A protein surface that mixes aromatic rings, charged side chains and exposed backbone poses a chemical problem: a binder has to cover the greasy parts while compensating any polar group it takes away from water. The target here, a Mov34/MPN/PAD-1 family protein from Cyanobacteriota (possibly one domain of it), offers such a surface to a 63-residue minibinder. All structures and binding outcomes below are computed, not measured.

Target sequence: MALTLTQAHIERVQAHAEQAYPHEGCGLLVGLFDAVADQKTLVDVVLLDNAWTADVADNLAESGQGNSATMTKARRYCIDPKDLFETQRQAREKGLTIIGVYHSHPDAEAVPSECDRNLAWSSYSYIIASVRNGVAVDLQNWQLDSSHQFQPEPLKIAPASAAKDRMPLVVLK

Starting binder: GSTTFQVQPVRLDGKPIKILIAAMTEGRGPTLLIVIVPADVDVENMSDEERMAIVDRYLRENR

A model of the two together, with the target as the first chain:
Amino acid sequence: MALTLTQAHIERVQAHAEQAYPHEGCGLLVGLFDAVADQKTLVDVVLLDNAWTADVADNLAESGQGNSATMTKARRYCIDPKDLFETQRQAREKGLTIIGVYHSHPDAEAVPSECDRNLAWSSYSYIIASVRNGVAVDLQNWQLDSSHQFQPEPLKIAPASAAKDRMPLVVLK
Amino acid sequence: GSTTFQVQPVRLDGKPIKILIAAMTEGRGPTLLIVIVPADVDVENMSDEERMAIVDRYLRENR
């Protein structure tokens, strides 16, 4: 299990997370998923405006999340379903797919919260960037195990030799 | 190969919907796919074959 990306991808995520501070930044990871090898290769990061609002918190409560006040106070990022489906449509036109999510933790560690776990999807990579006092200080990658618990997912940093951020290291088929 | 599914109810523009997430191993097309399903469809209690039929319909309609 691993996510392969480039240093340029990491720098883009960190820069966006710093620009969003003191709010949570978020985005979608687009790339290739080799289900046989259980490996993902990042091709592009679609950086988004965080769509979190009180109305979104109420929607999550109605969908069976329970306590909307707790979710409002714990971690605050949301990806608009419209952005999810538009990103998927555009990725598919390029032979790619959504493979994960990035979000940031302002003034907190790059460790998933209980709220992050409750909202997470299996097989997706979850990059968390820690931003303290406006500076990105840590970046960690996570994936759910079969018990719906986050485990570290290794990052493999690829060279950016050809087409820069568009060249995957290895794709097994 | 195998396919796994997850379902998340959400609201979109005030309308309740469900997101069906399919993670597929080997075979066809994209390996991670999300599909909007009407909220009144009981996708949580369907068989995996029924869920896959929904995914296959989406793929046919979006080629």

Each variant is made from the baseline, meaning the best design so far, and is judged against it. Edits are always on the binder.

## Positions 58 and 59

With histidine in place of Tyr58 and isoleucine in place of Leu59, predicted binding is reduced. In the baseline, these helix residues reach a target helix: Tyr58 hydrogen-bonds to the target's Gln88, and Leu59 grazes its Arg92. The variant cannot be placed reliably, so its contacts are unknown. Histidine may be too short to reach as tyrosine does, but either edit could be responsible. Neither is kept.

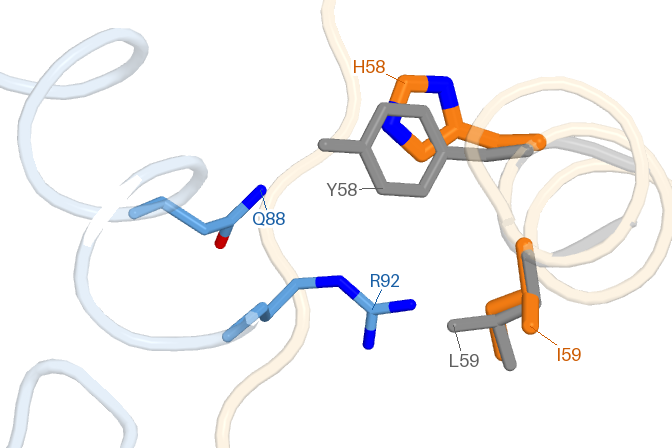
Histidine in place of Tyr58 and isoleucine in place of Leu59, overlaid on the baseline pose, with old side chains gray, new ones orange, and target Gln88 and Arg92 blue. These views use one predicted model apiece and draw its polar contacts as dashes; the description keeps to bonds found in a majority of the models.

## Position 34

Alanine in place of Ile34 leaves the predicted advantage with the baseline. From the binder's third strand, isoleucine rests against target Leu84, Phe85, Gln88 and Trp121, while its backbone hydrogen-bonds to that glutamine. No dependable pose emerges for the variant, but a methyl group probably leaves too much of this space empty. Isoleucine stays.

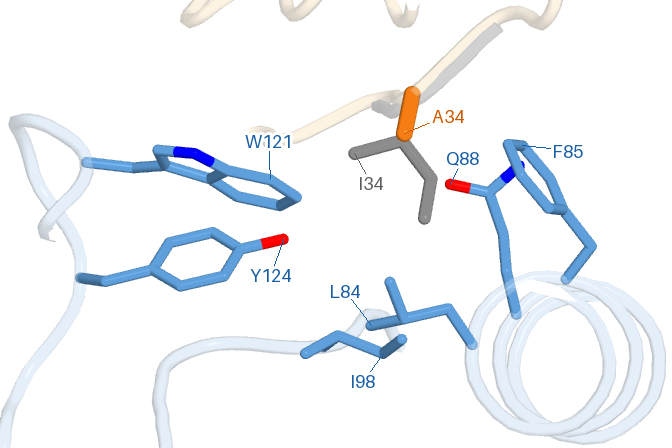
Alanine in place of Ile34, overlaid on the baseline pose near target Leu84, Phe85, Gln88 and Trp121.

## Position 36

Putting leucine in place of Ile36 sends computed binding down. This third-strand isoleucine lies against target Phe85, and the variant's placement is uncertain. The two side chains are isomers, so the loss suggests that shape matters here beyond greasiness alone. The edit is dropped.

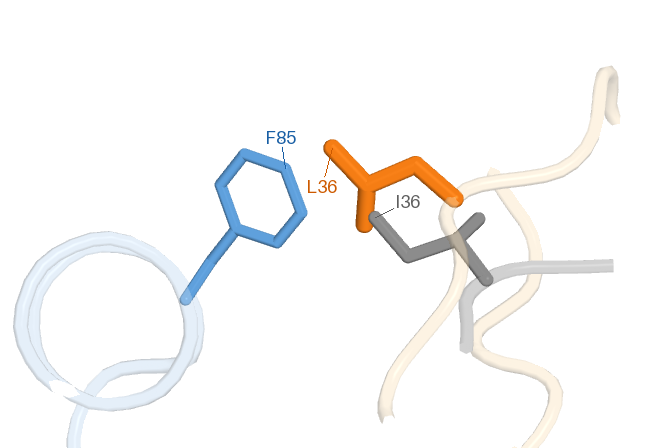
Leucine in place of Ile36, beside target Phe85.

## Position 10

The variant with alanine in place of Val10 shows improved predicted binding. Both residues, on the first strand, only brush target Pro81, so the contacts do not explain the gain. Alanine enters the baseline.

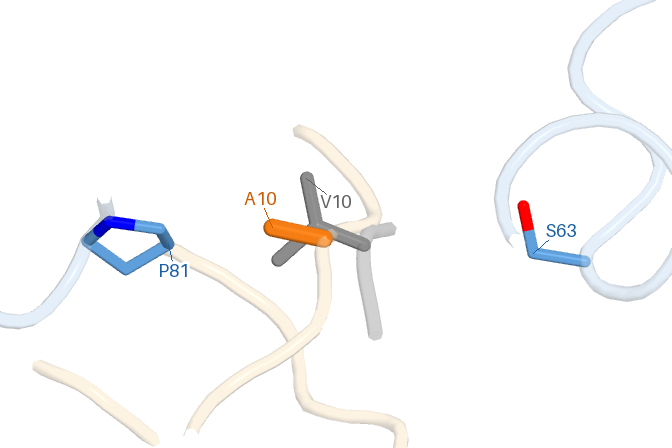
Alanine in place of Val10, with target Ser63 and Pro81.

## Position 36 again

Carrying proline in place of Ile36, the binder is expected to attach far more firmly. Proline sits against target Phe85 as isoleucine does, while binder Tyr58 loses its hydrogen bond to target Gln88. Proline's compact ring often pairs well with aromatic rings, and it also restricts the backbone. Either property might explain why it helps where the more flexible leucine hurts. Pro36 is carried forward.

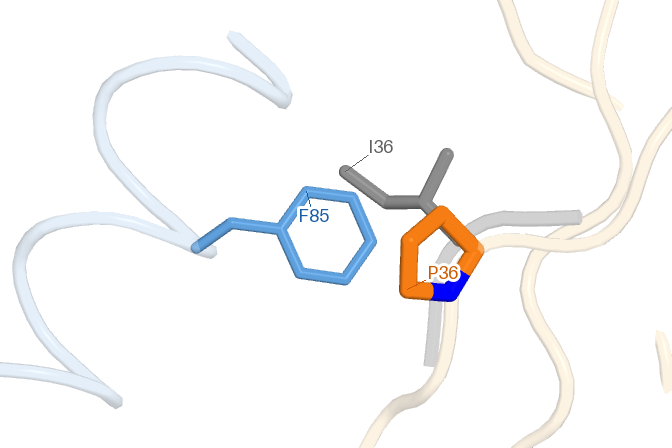
Proline in place of Ile36, beside target Phe85.

## Positions 8 and 32

The modelled effect of methionine in place of Gln8 and glutamate in place of Leu32 is a large reduction in binding. On the first strand, methionine still touches target Trp121 but lacks glutamine's hydrogen bond to it. On the third, Leu32 nestles among target Phe33, Ser123 and Tyr124. Glutamate keeps the tyrosine contact and a backbone bond to target Thr97, and hydrogen-bonds to the serine, but leaves the phenylalanine. Partly burying a charge among these rings is a plausible cost, though the edits are not separated. Both are discarded.

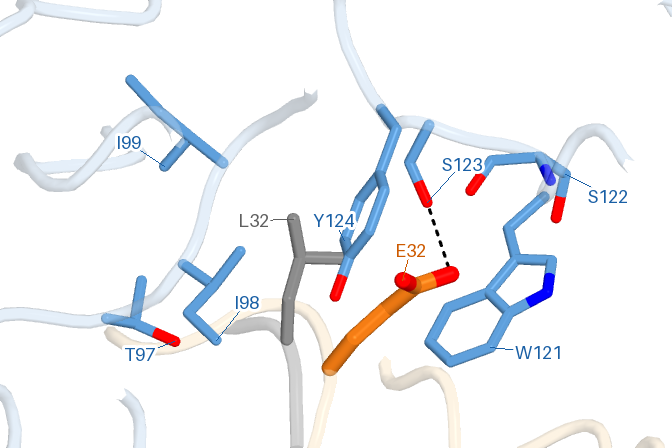
Glutamate in place of Leu32, with target Thr97, Ser123, Tyr124 and their neighbours.

## Position 21

With glutamine in place of Ile21, predicted binding improves. This second-strand residue stays against target Trp121 and adds a hydrogen bond to the backbone of target Ser122. Meanwhile, binder Gln8 shifts its hydrogen bond from the tryptophan to the backbone of target Ala120, and binder Ile34 loses touch with the tryptophan. Glutamine may suit a ring bordered by polar backbone because it offers both a hydrocarbon stem and an amide tip. The edit is kept.

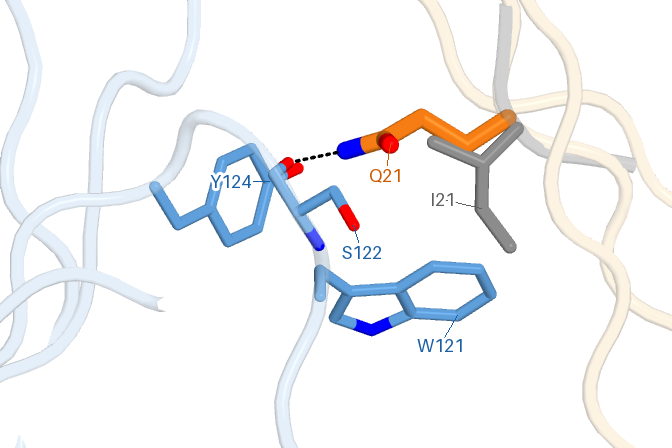
Glutamine in place of Ile21, with target Trp121, Ser122 and Tyr124.

## Position 25

Isoleucine in place of Thr25 gives a predicted tie with the baseline. Either second-strand residue makes only glancing contact with target Ala35. Binder Gln21 loses its bond to the backbone of target Ser122 at no evident cost, a caution against crediting the previous gain to that bond alone. Threonine stays.

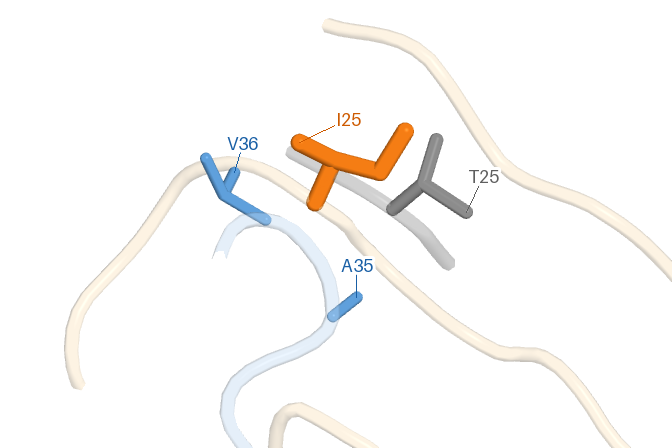
Isoleucine in place of Thr25, near target Ala35 and Val36.

## Position 6

Leucine in place of Gln6 brings computed binding down. From the first strand, glutamine leans on target Trp121 and hydrogen-bonds to the target's Ala120 backbone and Ser122 backbone and side chain. Leucine merely skims the serine. Binder Gln21 and Asn62 also lose bonds to target Ser122 and Arg92, respectively, although binder Gln8 and Ile34 regain interactions with the tryptophan. The lost packing and polar contacts seem to outweigh these gains, and Gln6 stays.

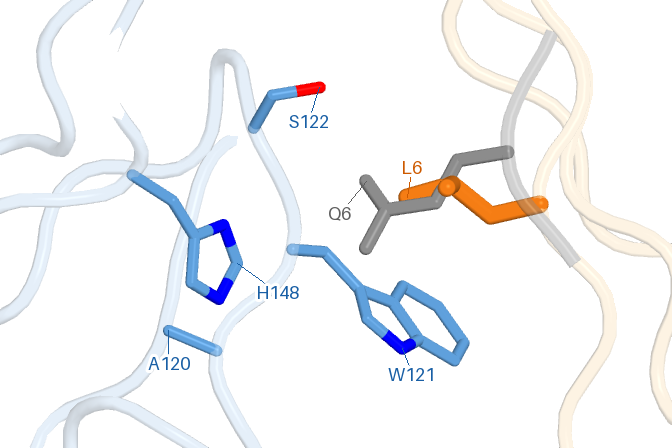
Leucine in place of Gln6, with target Ala120, Trp121 and Ser122.

## Positions 10 and 19

The variant with leucine in place of Ala10 and valine in place of Ile19 shows reduced predicted binding. Leucine makes fuller contact with target Pro81, while valine, on the second strand, retains isoleucine's partners, target Phe85 and Trp121. Added contact is thus no guarantee of improvement. A preference for small residues at position 10 would fit alanine's earlier gain, but valine may also cover the rings less well. Neither edit is kept.

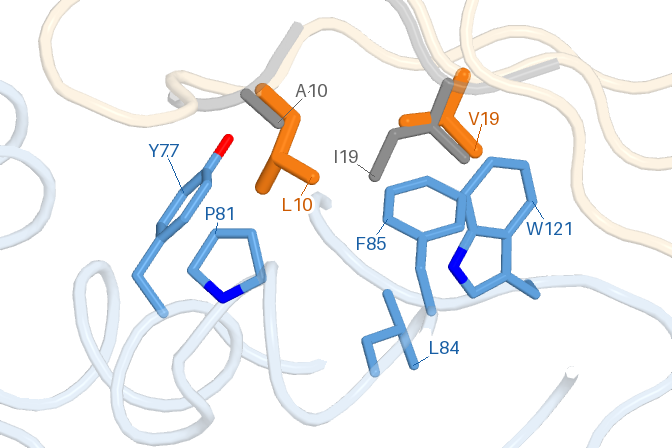
Leucine in place of Ala10 and valine in place of Ile19, with target Pro81, Phe85 and Trp121.

## Positions 13 and 31

Carrying asparagine in place of Asp13 and serine in place of Thr31, the binder is expected to attach about as firmly. In a binder loop, Asp13's salt bridge with target Lys82 fades to a faint touch. On the third strand, serine preserves threonine's packing against target Phe33 and its hydrogen bond to that residue's backbone. The salt bridge may be worth little, as is common where water competes for the charges. The baseline stands.

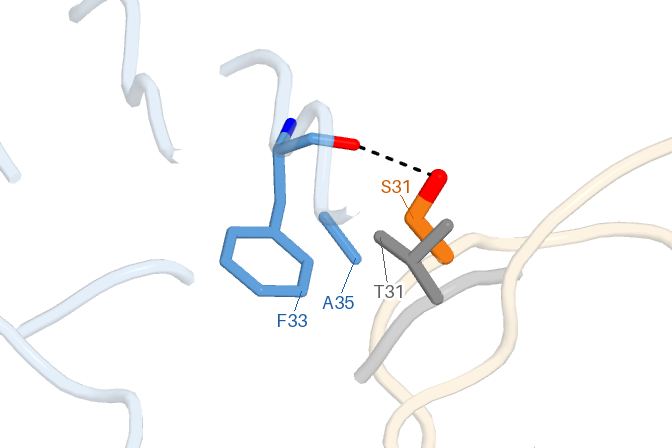
Serine in place of Thr31, with target Phe33 and Ala35.

## Position 32 alone

The predicted effect of methionine in place of Leu32 is roughly neutral. Methionine retains contact with target Phe33, Ser123 and Tyr124, keeps the backbone bond to target Thr97, and also reaches target Ile99. Tolerance of another hydrophobic residue fits the idea that glutamate's charge is harmful here, without proving it. Leucine stays.

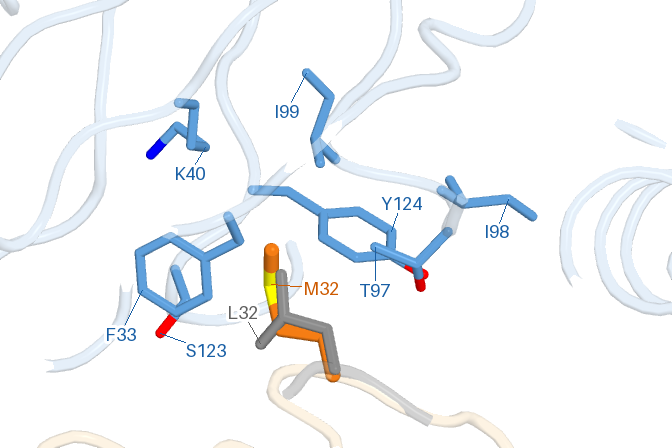
Methionine in place of Leu32, among target Phe33, Thr97, Ile99, Ser123 and Tyr124.

## Positions 29 and 34

With arginine in place of Gly29 and asparagine in place of Ile34, modelled binding improves. Both lie on the third strand. Arginine just reaches target Gly95, where glycine has no steady partner. Asparagine keeps the packing against target Leu84 and Phe85 and the backbone bond to target Gln88, and adds side-chain hydrogen bonds to target Gln88 and Tyr124. Unlike alanine, it may both fill the space and satisfy nearby polar groups, although its share of the gain is not isolated.

Elsewhere, binder Ile17 meets target Phe85, binder Pro30 meets target Ala35, and binder Tyr58 bonds to target Gln88 again. Binder Gln6 loses its bonds to target Ser122, and binder Gln8 its bond to target Ala120. Both edits join the baseline.

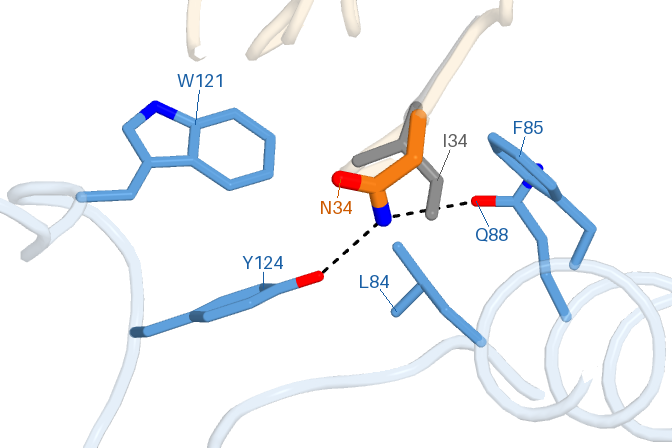
Asparagine in place of Ile34, with target Leu84, Phe85, Gln88 and Tyr124.

## Positions 30 and 63

Isoleucine in place of Pro30, together with proline in place of Arg63, gives the variant the predicted advantage. On the third strand, isoleucine keeps proline's contacts with target Phe33 and Ala35 and adds a backbone-to-backbone hydrogen bond with the phenylalanine. Proline lacks a backbone NH, so replacing it plausibly allows better strand pairing. At the binder's tail, Pro63 grazes target Arg92, whereas arginine has no lasting contact. Binder Arg29 gains a bond to the backbone of target Gly95, and binder Leu12 leaves target Pro81. Both edits are kept, and the credit cannot be divided.

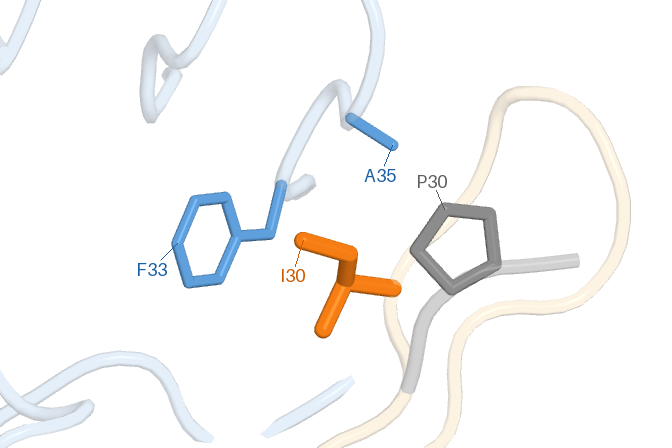
Isoleucine in place of Pro30, with target Phe33 and Ala35.

## Positions 6 and 30

Valine in place of both Gln6 and Ile30 leaves computed binding about flat. Val30 preserves the packing against target Phe33 and Ala35 and the backbone pairing. Val6 gives up the bond to target Ala120 but, unlike leucine earlier, stays against target Trp121. There may also be less to lose, since this baseline's Gln6 already lacks its bonds to target Ser122. Neither edit is adopted.

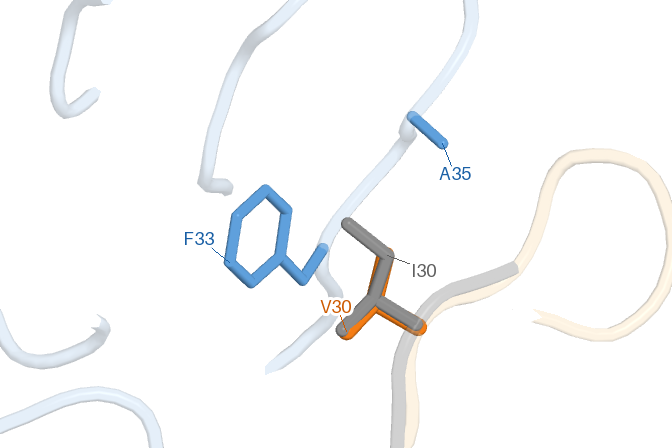
Valine in place of Ile30, with target Phe33 and Ala35.

## Position 28

The variant with asparagine in place of Arg28 shows essentially unchanged predicted binding. This loop arginine touches target Asp34 and Val36, forms a salt bridge with the aspartate, and pairs its backbone with that of target Ala35. Asparagine retains only the valine contact and the backbone bond, suggesting that the charge is dispensable. The baseline stands.

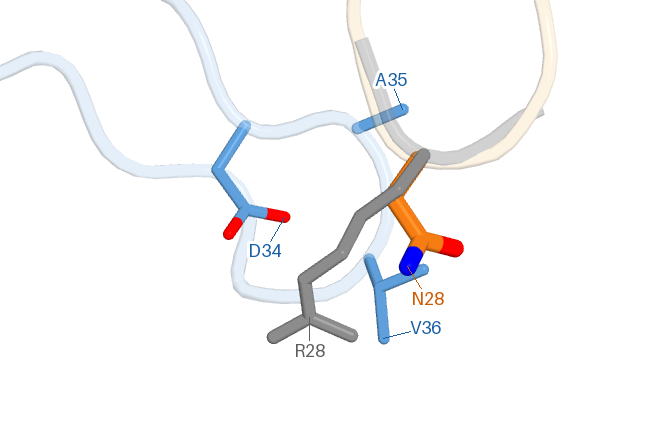
Asparagine in place of Arg28, with target Asp34, Ala35 and Val36.

## Position 28 again

Carrying methionine in place of Arg28, the binder is expected to hold about equally well. Methionine also leaves target Asp34 while keeping the backbone bond to target Ala35 and the contact with target Val36. Binder Gln6 regains bonds to target Ser122 and binder Gln8 settles against target Trp121, while binder Leu32 leaves that ring and binder Arg29 loses its bond to target Gly95. These shifts may cancel, but such different side chains faring alike suggests that position 28 is permissive. Arginine stays.

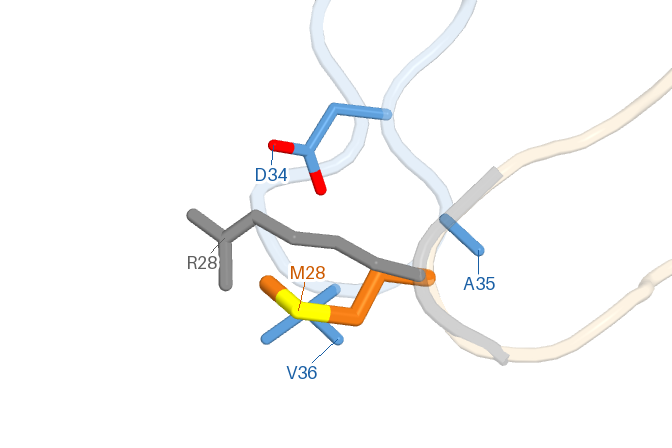
Methionine in place of Arg28, with target Asp34, Ala35 and Val36.

## The best design and what the target favors

The best design overall carries Ala10, Gln21, Arg29, Ile30, Asn34, Pro36 and Pro63. It is predicted to bind far better than the starting binder, and its interface is modelled with confidence.

Its sequence: GSTTFQVQPARLDGKPIKILQAAMTEGRRITLLNVPVPADVDVENMSDEERMAIVDRYLRENP

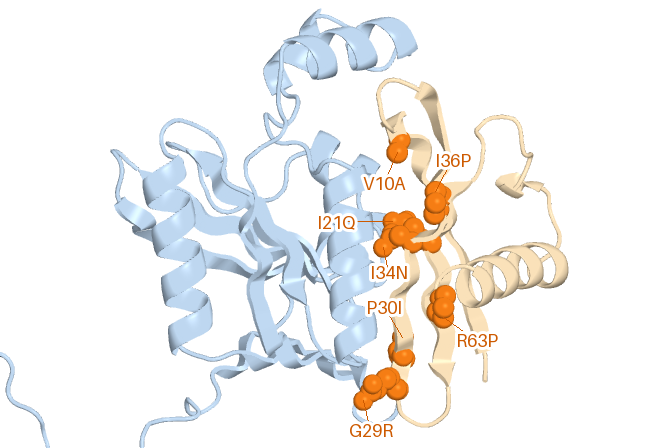
The whole final complex, with the target pale blue, the binder pale orange, and side chains that differ from the start as orange spheres.

The predictions favor an interface built around the binder's third strand and the loop before it. The backbone at binder positions 28, 30, 32 and 34 hydrogen-bonds to target Ala35, Phe33, Thr97 and Gln88, respectively. Along this stretch, isoleucine or valine suits position 30, and leucine or methionine suits 32. Asparagine at 34 combines packing with hydrogen bonding, though the gains at 30 and 34 each come with a companion edit. The clearest single preference is proline at 36, against target Phe85.

Around target Trp121, the predictions favor side chains that stay against the ring: glutamine at binder position 21, and glutamine or perhaps valine at 6. Alanine is preferred at binder position 10, while the salt bridges from 13 and 28 appear optional.

The edits to avoid, as modelled, are alanine at 34 and leucine at 6 or 36. Paired edits also cast suspicion on a negative charge at 32, proline at 30 and bulk at 10, and on changing the helix residues 58 and 59 together.